Side-chain replacements in a nanobody against archaeal NusA

The target is the probable transcription termination protein NusA from Archaea, or possibly one domain of it.

Target sequence: MKIKYDISLMKFMSLFENLTHASLKDCFIDEKTNTLVFVVQPGQIGKALGKKAANVKKLENKLQRKIRIIEYHPDKLEFIRNMIMPLRAEDISADEEGIVTITGSDTKTKGLIIGRNAQNLRNLEANVRRYFDVKEIKVV

Starting nanobody, numbered sequentially along the chain: QLQLVESGGGLVQAGGSMRLSCAASGSVTIDGEGWHRQAPGKQRELVAAIADTQTLYDDSVKGRFTISRDNTKNTVYLQMNSLKVEDTAVYYCARFGIGGPFKIYWGQGTQVTVSS

Predicted complex (target, then binder):
């Protein structure tokens, strides 16, 4: 298969499931943010975060790394909605060519989704492409 | 489907040795194996892992424990030497299945008790 986890990622994934009891779908390092990203199976986000999101701090302390926990969704648009949280889109849609359009609720939210020099938007595209075919993500 | 069968646990005196085995049955592509342990009242934690030719050990067992794999028997081993009372725990075999959706497969556990 195309995905192979080195021994360091195996350690992180094992520690995650040992601590949270949530089932993982994937784990990767987001090189642009230097963040260890845990993608949990659908329905696992509550277990992964724990009471009052206590597991996030526990994981960051044990791993000595910034982390992010994201819930996988088999629907591309719902996964993108999860990826931009806590930012909220008014609408997310896709056309036949694979262009996704995120409708921001206001100028501040759109700016945060896009980021300086579109860095956040390009990073979002790269991370979503791990699981889905996406030609481009636009913010309007 | 993957089934993991752990064996080799039991009672041993401090300073003694014990070897755990984890045999796998089924046809799942595996991308690494590990041993974990859970002492009473504590969280389950990684003890040792092996992926290809790389190994990793928890600091508390370095120099005393050795993980190894016999590919012809589809079995992973944990050799435990110089056992201490603090090594008392249920030991779990884990395997990383990547054939299809990712999943960590956990064994049912085997009790290791080290008496002083």
């Amino acid at each position: 298969m195309k995905i192979k986890y080195d021994i360091s990622l195996m350690k992180f994934m094992s520690l995650f499931e040992n601590l949270t009891h949530a089932s993982l779908k994937d784990c990767f390092i987001d090189e642009k943010t230097n963040t260890l990203v845990f993608v949990v199976q659908p329905g696992q986000i509550g277990k992964a975060l724990g009471k009052k999101a206590a597991n996030v701090k526990k994981l960051e302390n044990k791993l000595q790394r910034k982390i992010r926990i994201i819930e996988y969704h088999p629907d591309k648009l719902e996964f993108i909605r999860n990826m931009i949280m806590p930012l909220r889109a008014e609408d997310i849609s896709a056309d036949e060519e694979g262009i996704v359009t995120i409708t921001g609720s206001d100028t501040k939210t759109k700016g945060l989704i896009i980021g300086r020099n579109a860095q956040n938007l390009r990073n979002l595209e790269a991370n979503v492409r791990r699981y889905f075919d996406v030609k481009e993500i636009k913010v309007v | 489907q993957l089934q993991l069968v752990e064996s080799g646990g039991g009672l041993v005196q401090a300073g003694g040795s014990m070897r755990l085995s984890c045999a796998a049955s089924g046809s799942v592509t595996i991308d690494g194996e590990g041993w974990h342990r859970q002492a009473p009242g504590k969280q389950r934690e990684l003890v040792a892992a092996i992926a290809d030719t790389q190994t990793l050990y928890d600091d508390s067992v370095k120099g005393r424990f050795t993980i190894s794999r016999d590919n012809t028997k589809n079995t992973v081993y944990l050799q435990m030497n110089s056992l201490k009372v603090e090594d008392t725990a249920v030991y779990y075999c884990a395997r990383f299945g990547i054939g299809g959706p990712f999943k960590i497969y956990w064994g049912q556990g085997t009790q290791v008790t080290v008496s002083s």

All structures and outcomes described here are computed predictions that have not been checked by measurement.

The first mutant carries D31L, G32D and I104T. In the starting nanobody, D31 rests against target K4, G32 grazes target M10, and I104 lies on target M13 and E17. The model says these replacements greatly weaken the interface, so the starting design remains the incumbent, the best design so far. The mutant cannot be placed reliably on the target, which leaves no contacts to explain the loss.

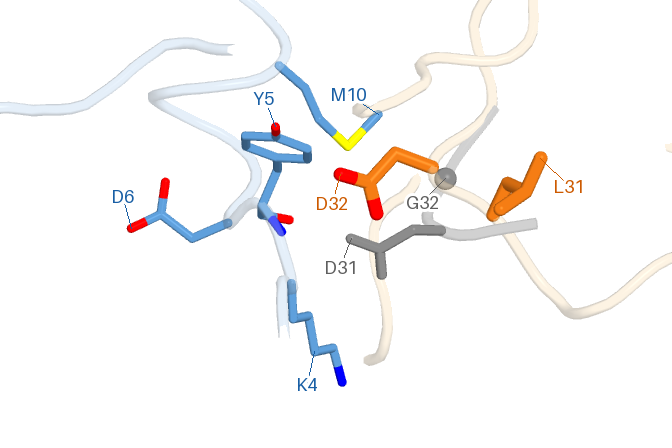
D31L and G32D laid onto the earlier pose near target K4, Y5, D6 and M10, with old side chains gray, new ones orange and target residues blue. Here and below, any dashes link polar atoms that lie close in one sampled model; the text follows the consensus of the predictions, so the two can differ.

The second mutant combines D52G, F96L and F102L. Binder D52 forms a salt bridge with target K4, while in CDR3, F96 touches target M10 and M13, and F102 touches target Y5, M13, L24 and K25. Predicted affinity falls relative to the incumbent. No dependable pose emerges, although removing a charge pair and two aromatic rings at once is a plausible cause.

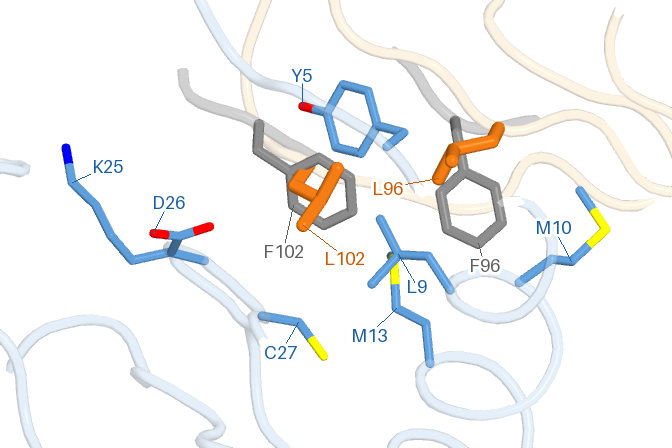
F102L and F96L beside target Y5, M10, M13 and K25.

The third mutant carries G100P, at a CDR3 glycine with no lasting target contact. It is a keeper, predicted to bind better, and becomes the incumbent. P100 touches target K2, I3 and K25, and its neighbor G99 gains a backbone hydrogen bond with target I3, although a few contacts elsewhere lapse. Proline restricts the backbone where glycine leaves it flexible, so it probably steadies the loop while adding nonpolar surface.

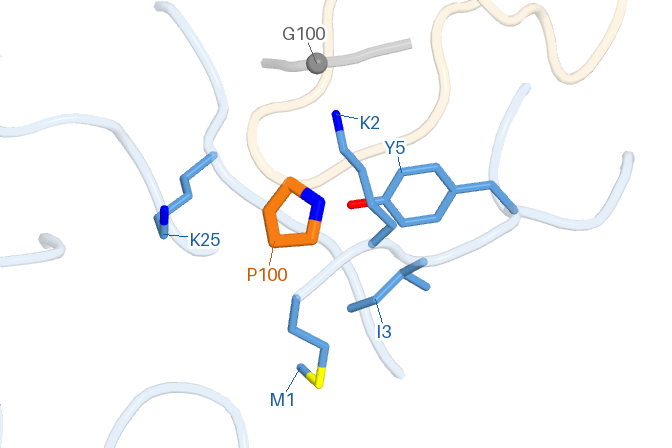
G100P, with the old binder laid onto the new pose, near target K2, I3 and K25.

The fourth mutant introduces D31N, G97N and P100N. In the incumbent, D31 touches target K4 and M10 and hydrogen bonds to the backbone of target Y5, G97 skims that tyrosine, and P100 meets target K2, I3 and K25. Its predicted affinity is compromised. The pose shifts, N31 and N97 hold no steady contact, and N100 only brushes target K25. Losing the proline may contribute, but its effect is not isolated.

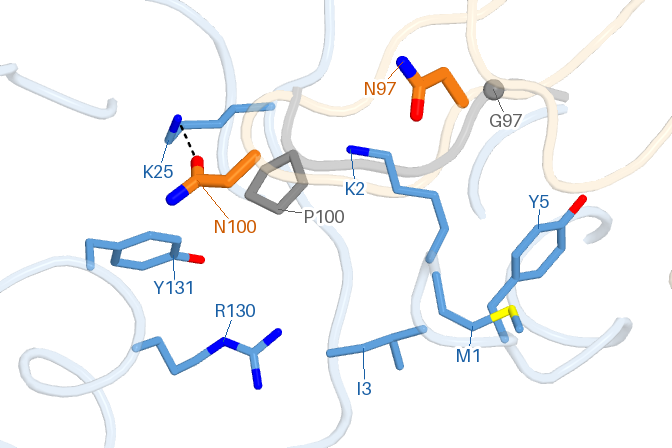
P100N and G97N near target K2, I3, Y5 and K25.

The fifth mutant carries Q54S, shortening a CDR2 residue that lies against target I7. The model says the interface stays about as strong, and the incumbent is retained. S54 still reaches target I7, which suggests that this contact does not need the length of glutamine.

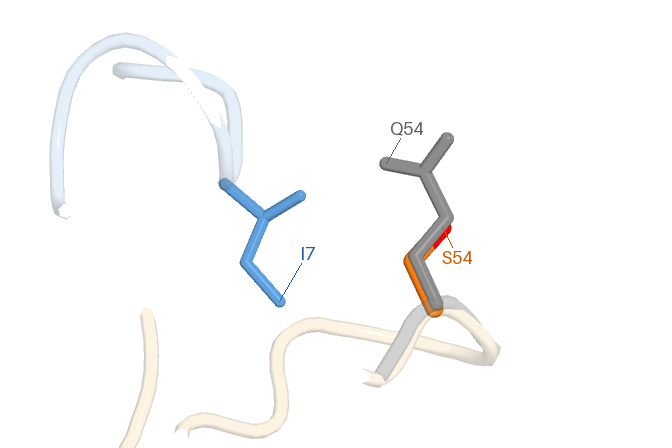
Q54S beside target I7.

The sixth mutant combines I30V, D52G and P101D. Binder I30 has no stable contact, D52 pairs with target K4, and P101 leans on target K25. Computed affinity falls below that of the incumbent. D101 forms a salt bridge with target K25, but V30 and G52 do not engage the target, and binder P100 loses target K2 and K25. The new charge pair apparently fails to repay these losses.

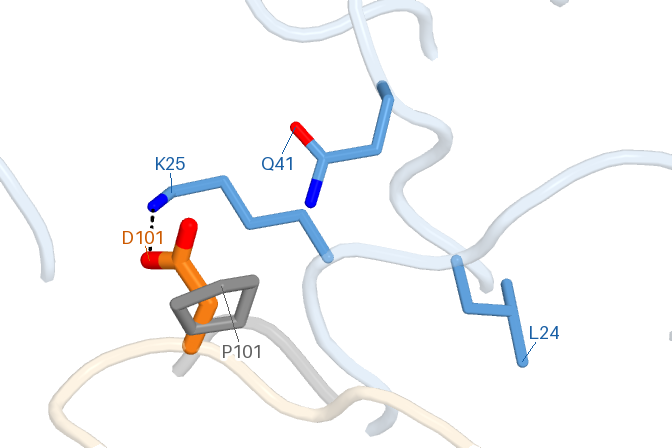
P101D near target L24, K25 and Q41.

The seventh mutant carries Q54Y, G99M and P100I. Binder Q54 touches target I7, G99 bonds to the backbone of target I3, and P100 sits against target K2, I3 and K25. This one is dropped, with much worse predicted binding. Its placement is uncertain, so contacts offer no explanation, though replacing a glycine and an adjacent proline could well reshape the loop.

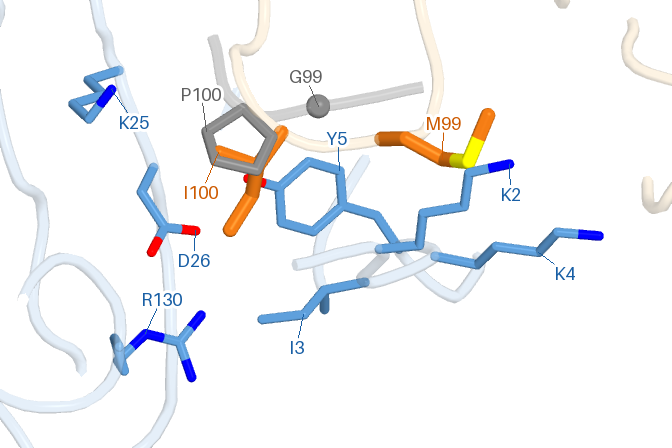
P100I and G99M near target K2, I3, Y5 and K25.

The eighth mutant brings together D52G, I98L and P101D, at positions that contact target K4, K2 and K25, respectively. Its predicted affinity is severely compromised. D101 again pairs with target K25, but G52 and L98 make no steady contact, and binder D31 loses its hold on target K4, Y5 and M10. The likely cost is a loosened grip on the target's N-terminal region.

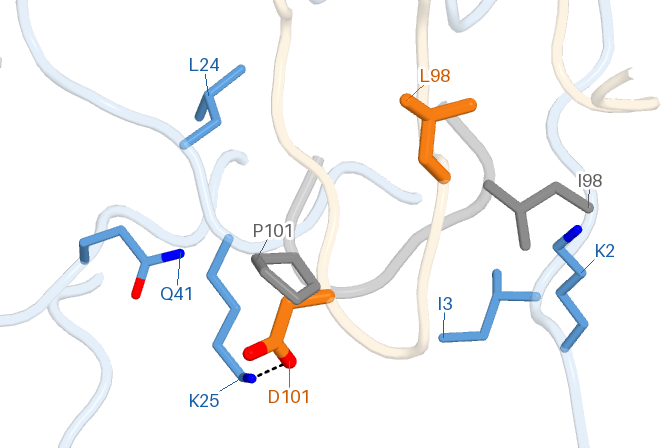
I98L and P101D near target K2, I3 and K25.

The ninth mutant carries I50F, G99I and P101I. Binder I50 grazes target I7, G99 has its backbone bond to target I3, and P101 touches target K25. The model says the interface is greatly weakened. In a shifted pose, I101 meets target S23 and Q41, F50 and I99 find no steady partner, and binder D31 loses contacts. Added hydrophobic bulk seems of little use when it displaces existing interactions.

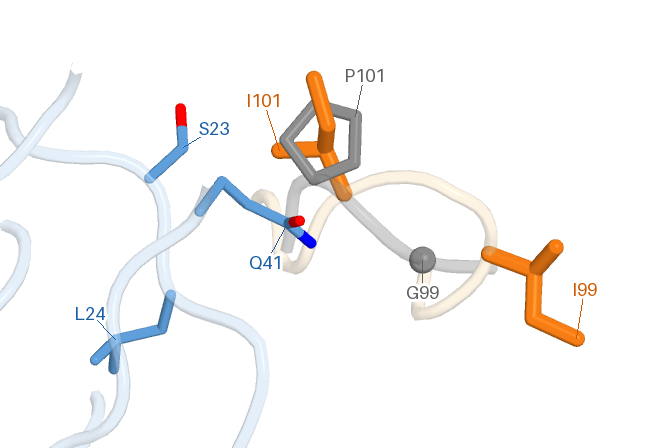
P101I and G99I, with the old binder laid onto the new pose, near target S23, L24 and Q41.

The tenth mutant combines D52G, G99P and P101D. The old residues supply the salt bridge to target K4, the backbone bond to target I3 and a contact with target K25. Predicted affinity falls relative to the incumbent. The pose moves, with P99 against target Y5, M13 and D26, D101 paired with target K25, and G52 disengaged. The new contacts presumably do not offset the lost bonds, including that of binder D31 to target Y5.

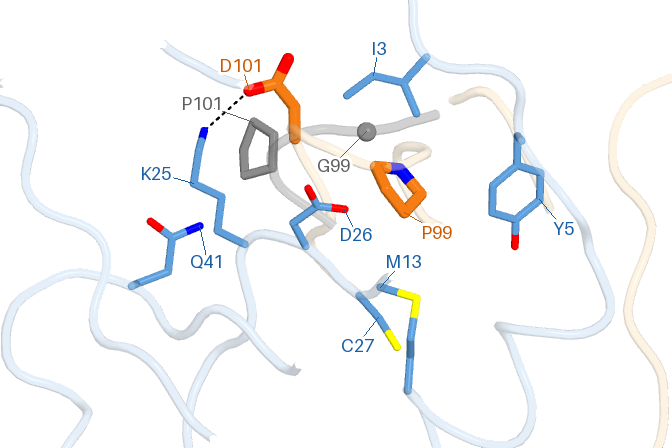
G99P and P101D near target Y5, M13, K25 and D26.

The eleventh mutant introduces A49F, F96I and P100Q. Binder A49 touches target I7, F96 touches target M10, and P100 meets target K2, I3 and K25. It is dropped, being expected to bind far worse. No trustworthy pose is available, so crowding at position 49 and a looser CDR3 remain guesses.

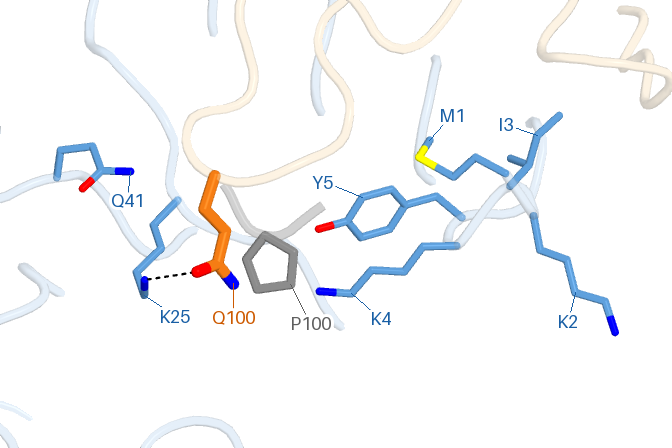
P100Q near target K2, I3 and K25.

The twelfth mutant carries I98L, P101D and F102A. Binder I98 touches target K2 and P101 touches target K25, while F102 lies across target Y5, M13, E17 and L24 and shares a backbone hydrogen bond with target K25. Predicted affinity is improved, and all three replacements join G100P in the new incumbent.

The pose shifts, bringing L98 against target D6 and M13 and pairing D101 with target K25. A102 keeps the backbone bond and touches target M13 and D26. Binder H36 gains a hydrogen bond to target S14, while binder D31 loses contacts. I98L and P101D also appear in the eighth mutant, so their value seems to depend on context. Here D52 is retained, and the smaller residue at 102 may let the loop settle differently.

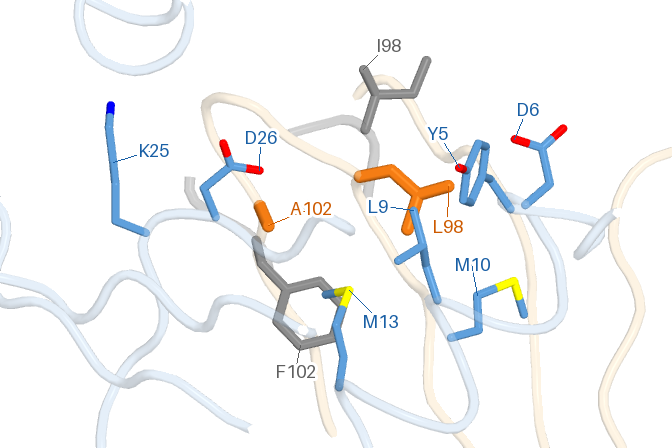
F102A and I98L near target Y5, D6, M13, K25 and D26.

The thirteenth mutant combines L98F, D101Y and K103F. In the incumbent, L98 contacts target D6 and M13, D101 pairs with target K25, and K103 skims target M13. The model says these replacements weaken the interface. F98 reaches target Y5, M10 and M13, but Y101 only brushes target K25 and F103 remains peripheral. Loss of the salt bridge, and of a hydrogen bond from binder W106 to target E17, probably outweighs the aromatic packing.

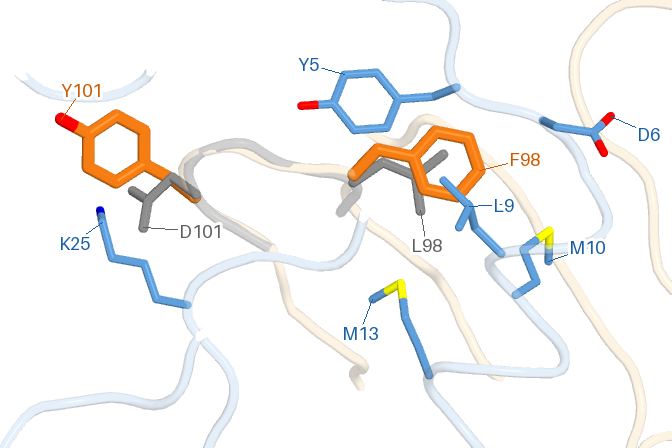
L98F and D101Y near target Y5, M10, M13 and K25.

The fourteenth mutant carries A102E. The alanine sits against target M13 and D26 and bonds to the backbone of target K25. Computed affinity falls sharply relative to the incumbent. The mutant has no reliable pose, but a reasonable inference is that glutamate is repelled by target D26 and poorly suited to the nonpolar methionine nearby.

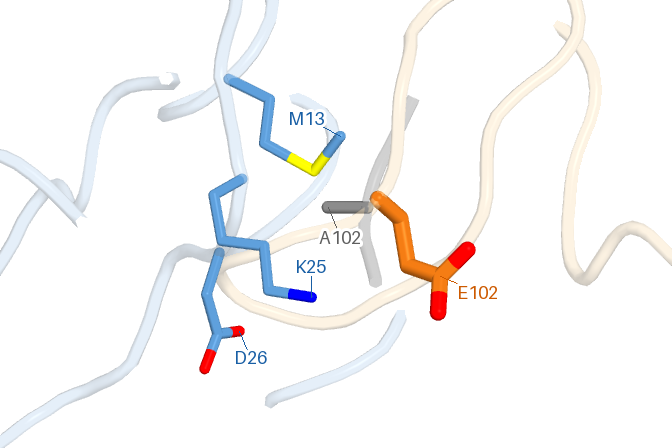
A102E laid onto the earlier pose beside target M13, K25 and D26.

The fifteenth mutant introduces V28I, G99P and A102F. Binder V28 has no steady contact, G99 grazes target D26, and A102 meets target M13, K25 and D26. It is dropped, with far worse predicted binding. I28 stays uninvolved, P99 touches target I3, and F102 keeps the backbone bond while contacting target I3, Y5 and D26. Binder P100 loses target Y131, and binder Q54 loses target K4. The loop may be strained, but the contacts alone do not explain so large a loss.

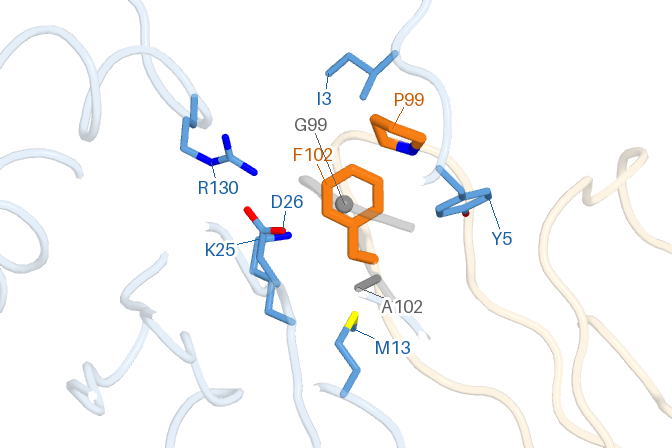
A102F and G99P near target I3, Y5, K25 and D26.

The sixteenth mutant combines I30V, Q54S and L56Y. Binder I30 makes no lasting contact, Q54 touches target K4 and I7, and L56 touches target I7. Predicted affinity is improved, and this mutant becomes the incumbent. V30 remains uninvolved, S54 meets target I3, and Y56 lies against target K11. Binder L46 also gains target S14, and binder L98 gains target L9. A tyrosine ring suits the long side chain of lysine and may help here, but no single replacement can be credited.

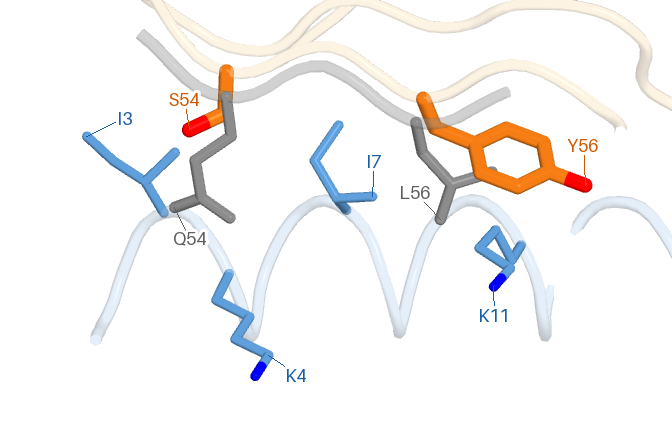
Q54S and L56Y near target I3, K4, I7 and K11.

This incumbent is the best design overall and is predicted to bind far better than the start. It carries I30V, Q54S, L56Y, I98L, G100P, P101D and F102A, and its interface is modelled with confidence.

Final sequence: QLQLVESGGGLVQAGGSMRLSCAASGSVTVDGEGWHRQAPGKQRELVAAIADTSTYYDDSVKGRFTISRDNTKNTVYLQMNSLKVEDTAVYYCARFGLGPDAKIYWGQGTQVTVSS

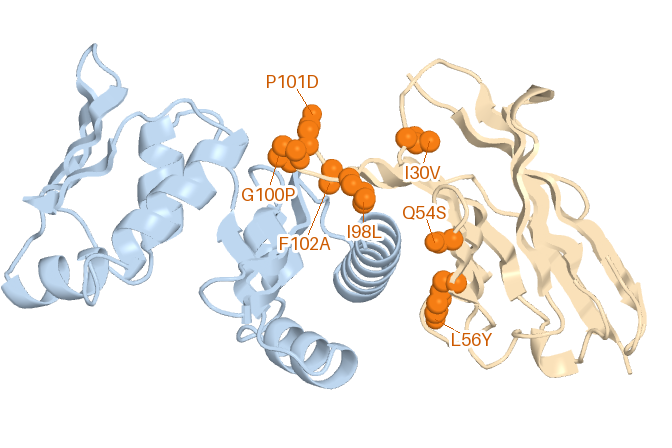
The whole final complex, with the target pale blue, the binder pale orange and side chains that differ from the start as orange spheres.

The predictions favor a binder that covers the target's helical face from D6 to N18 and fastens CDR3 to the strand at target K25. Nonpolar binder residues do much of the covering: F96 on target M10, L98 on target D6 and L9, and I104 on target M13 and E17. The framework adds hydrogen bonds, from H36 to target S14 and N18, R44 to target N18, and W106 to target E17. In CDR2, serine suffices at 54, and tyrosine at 56 joins binder L46 against target K11.

Within CDR3, the clearest preference is proline at 100, which ends up against target R130 and Y131. The favored combination also has aspartate at 101 to pair with target K25, and a small, uncharged residue at 102 whose backbone bonds to that same lysine. The predictions argue directly against glutamate at 102. They also discourage replacing binder G99, P100 or F96, or reducing D52 to glycine, although those warnings rest on mutants with several replacements at once.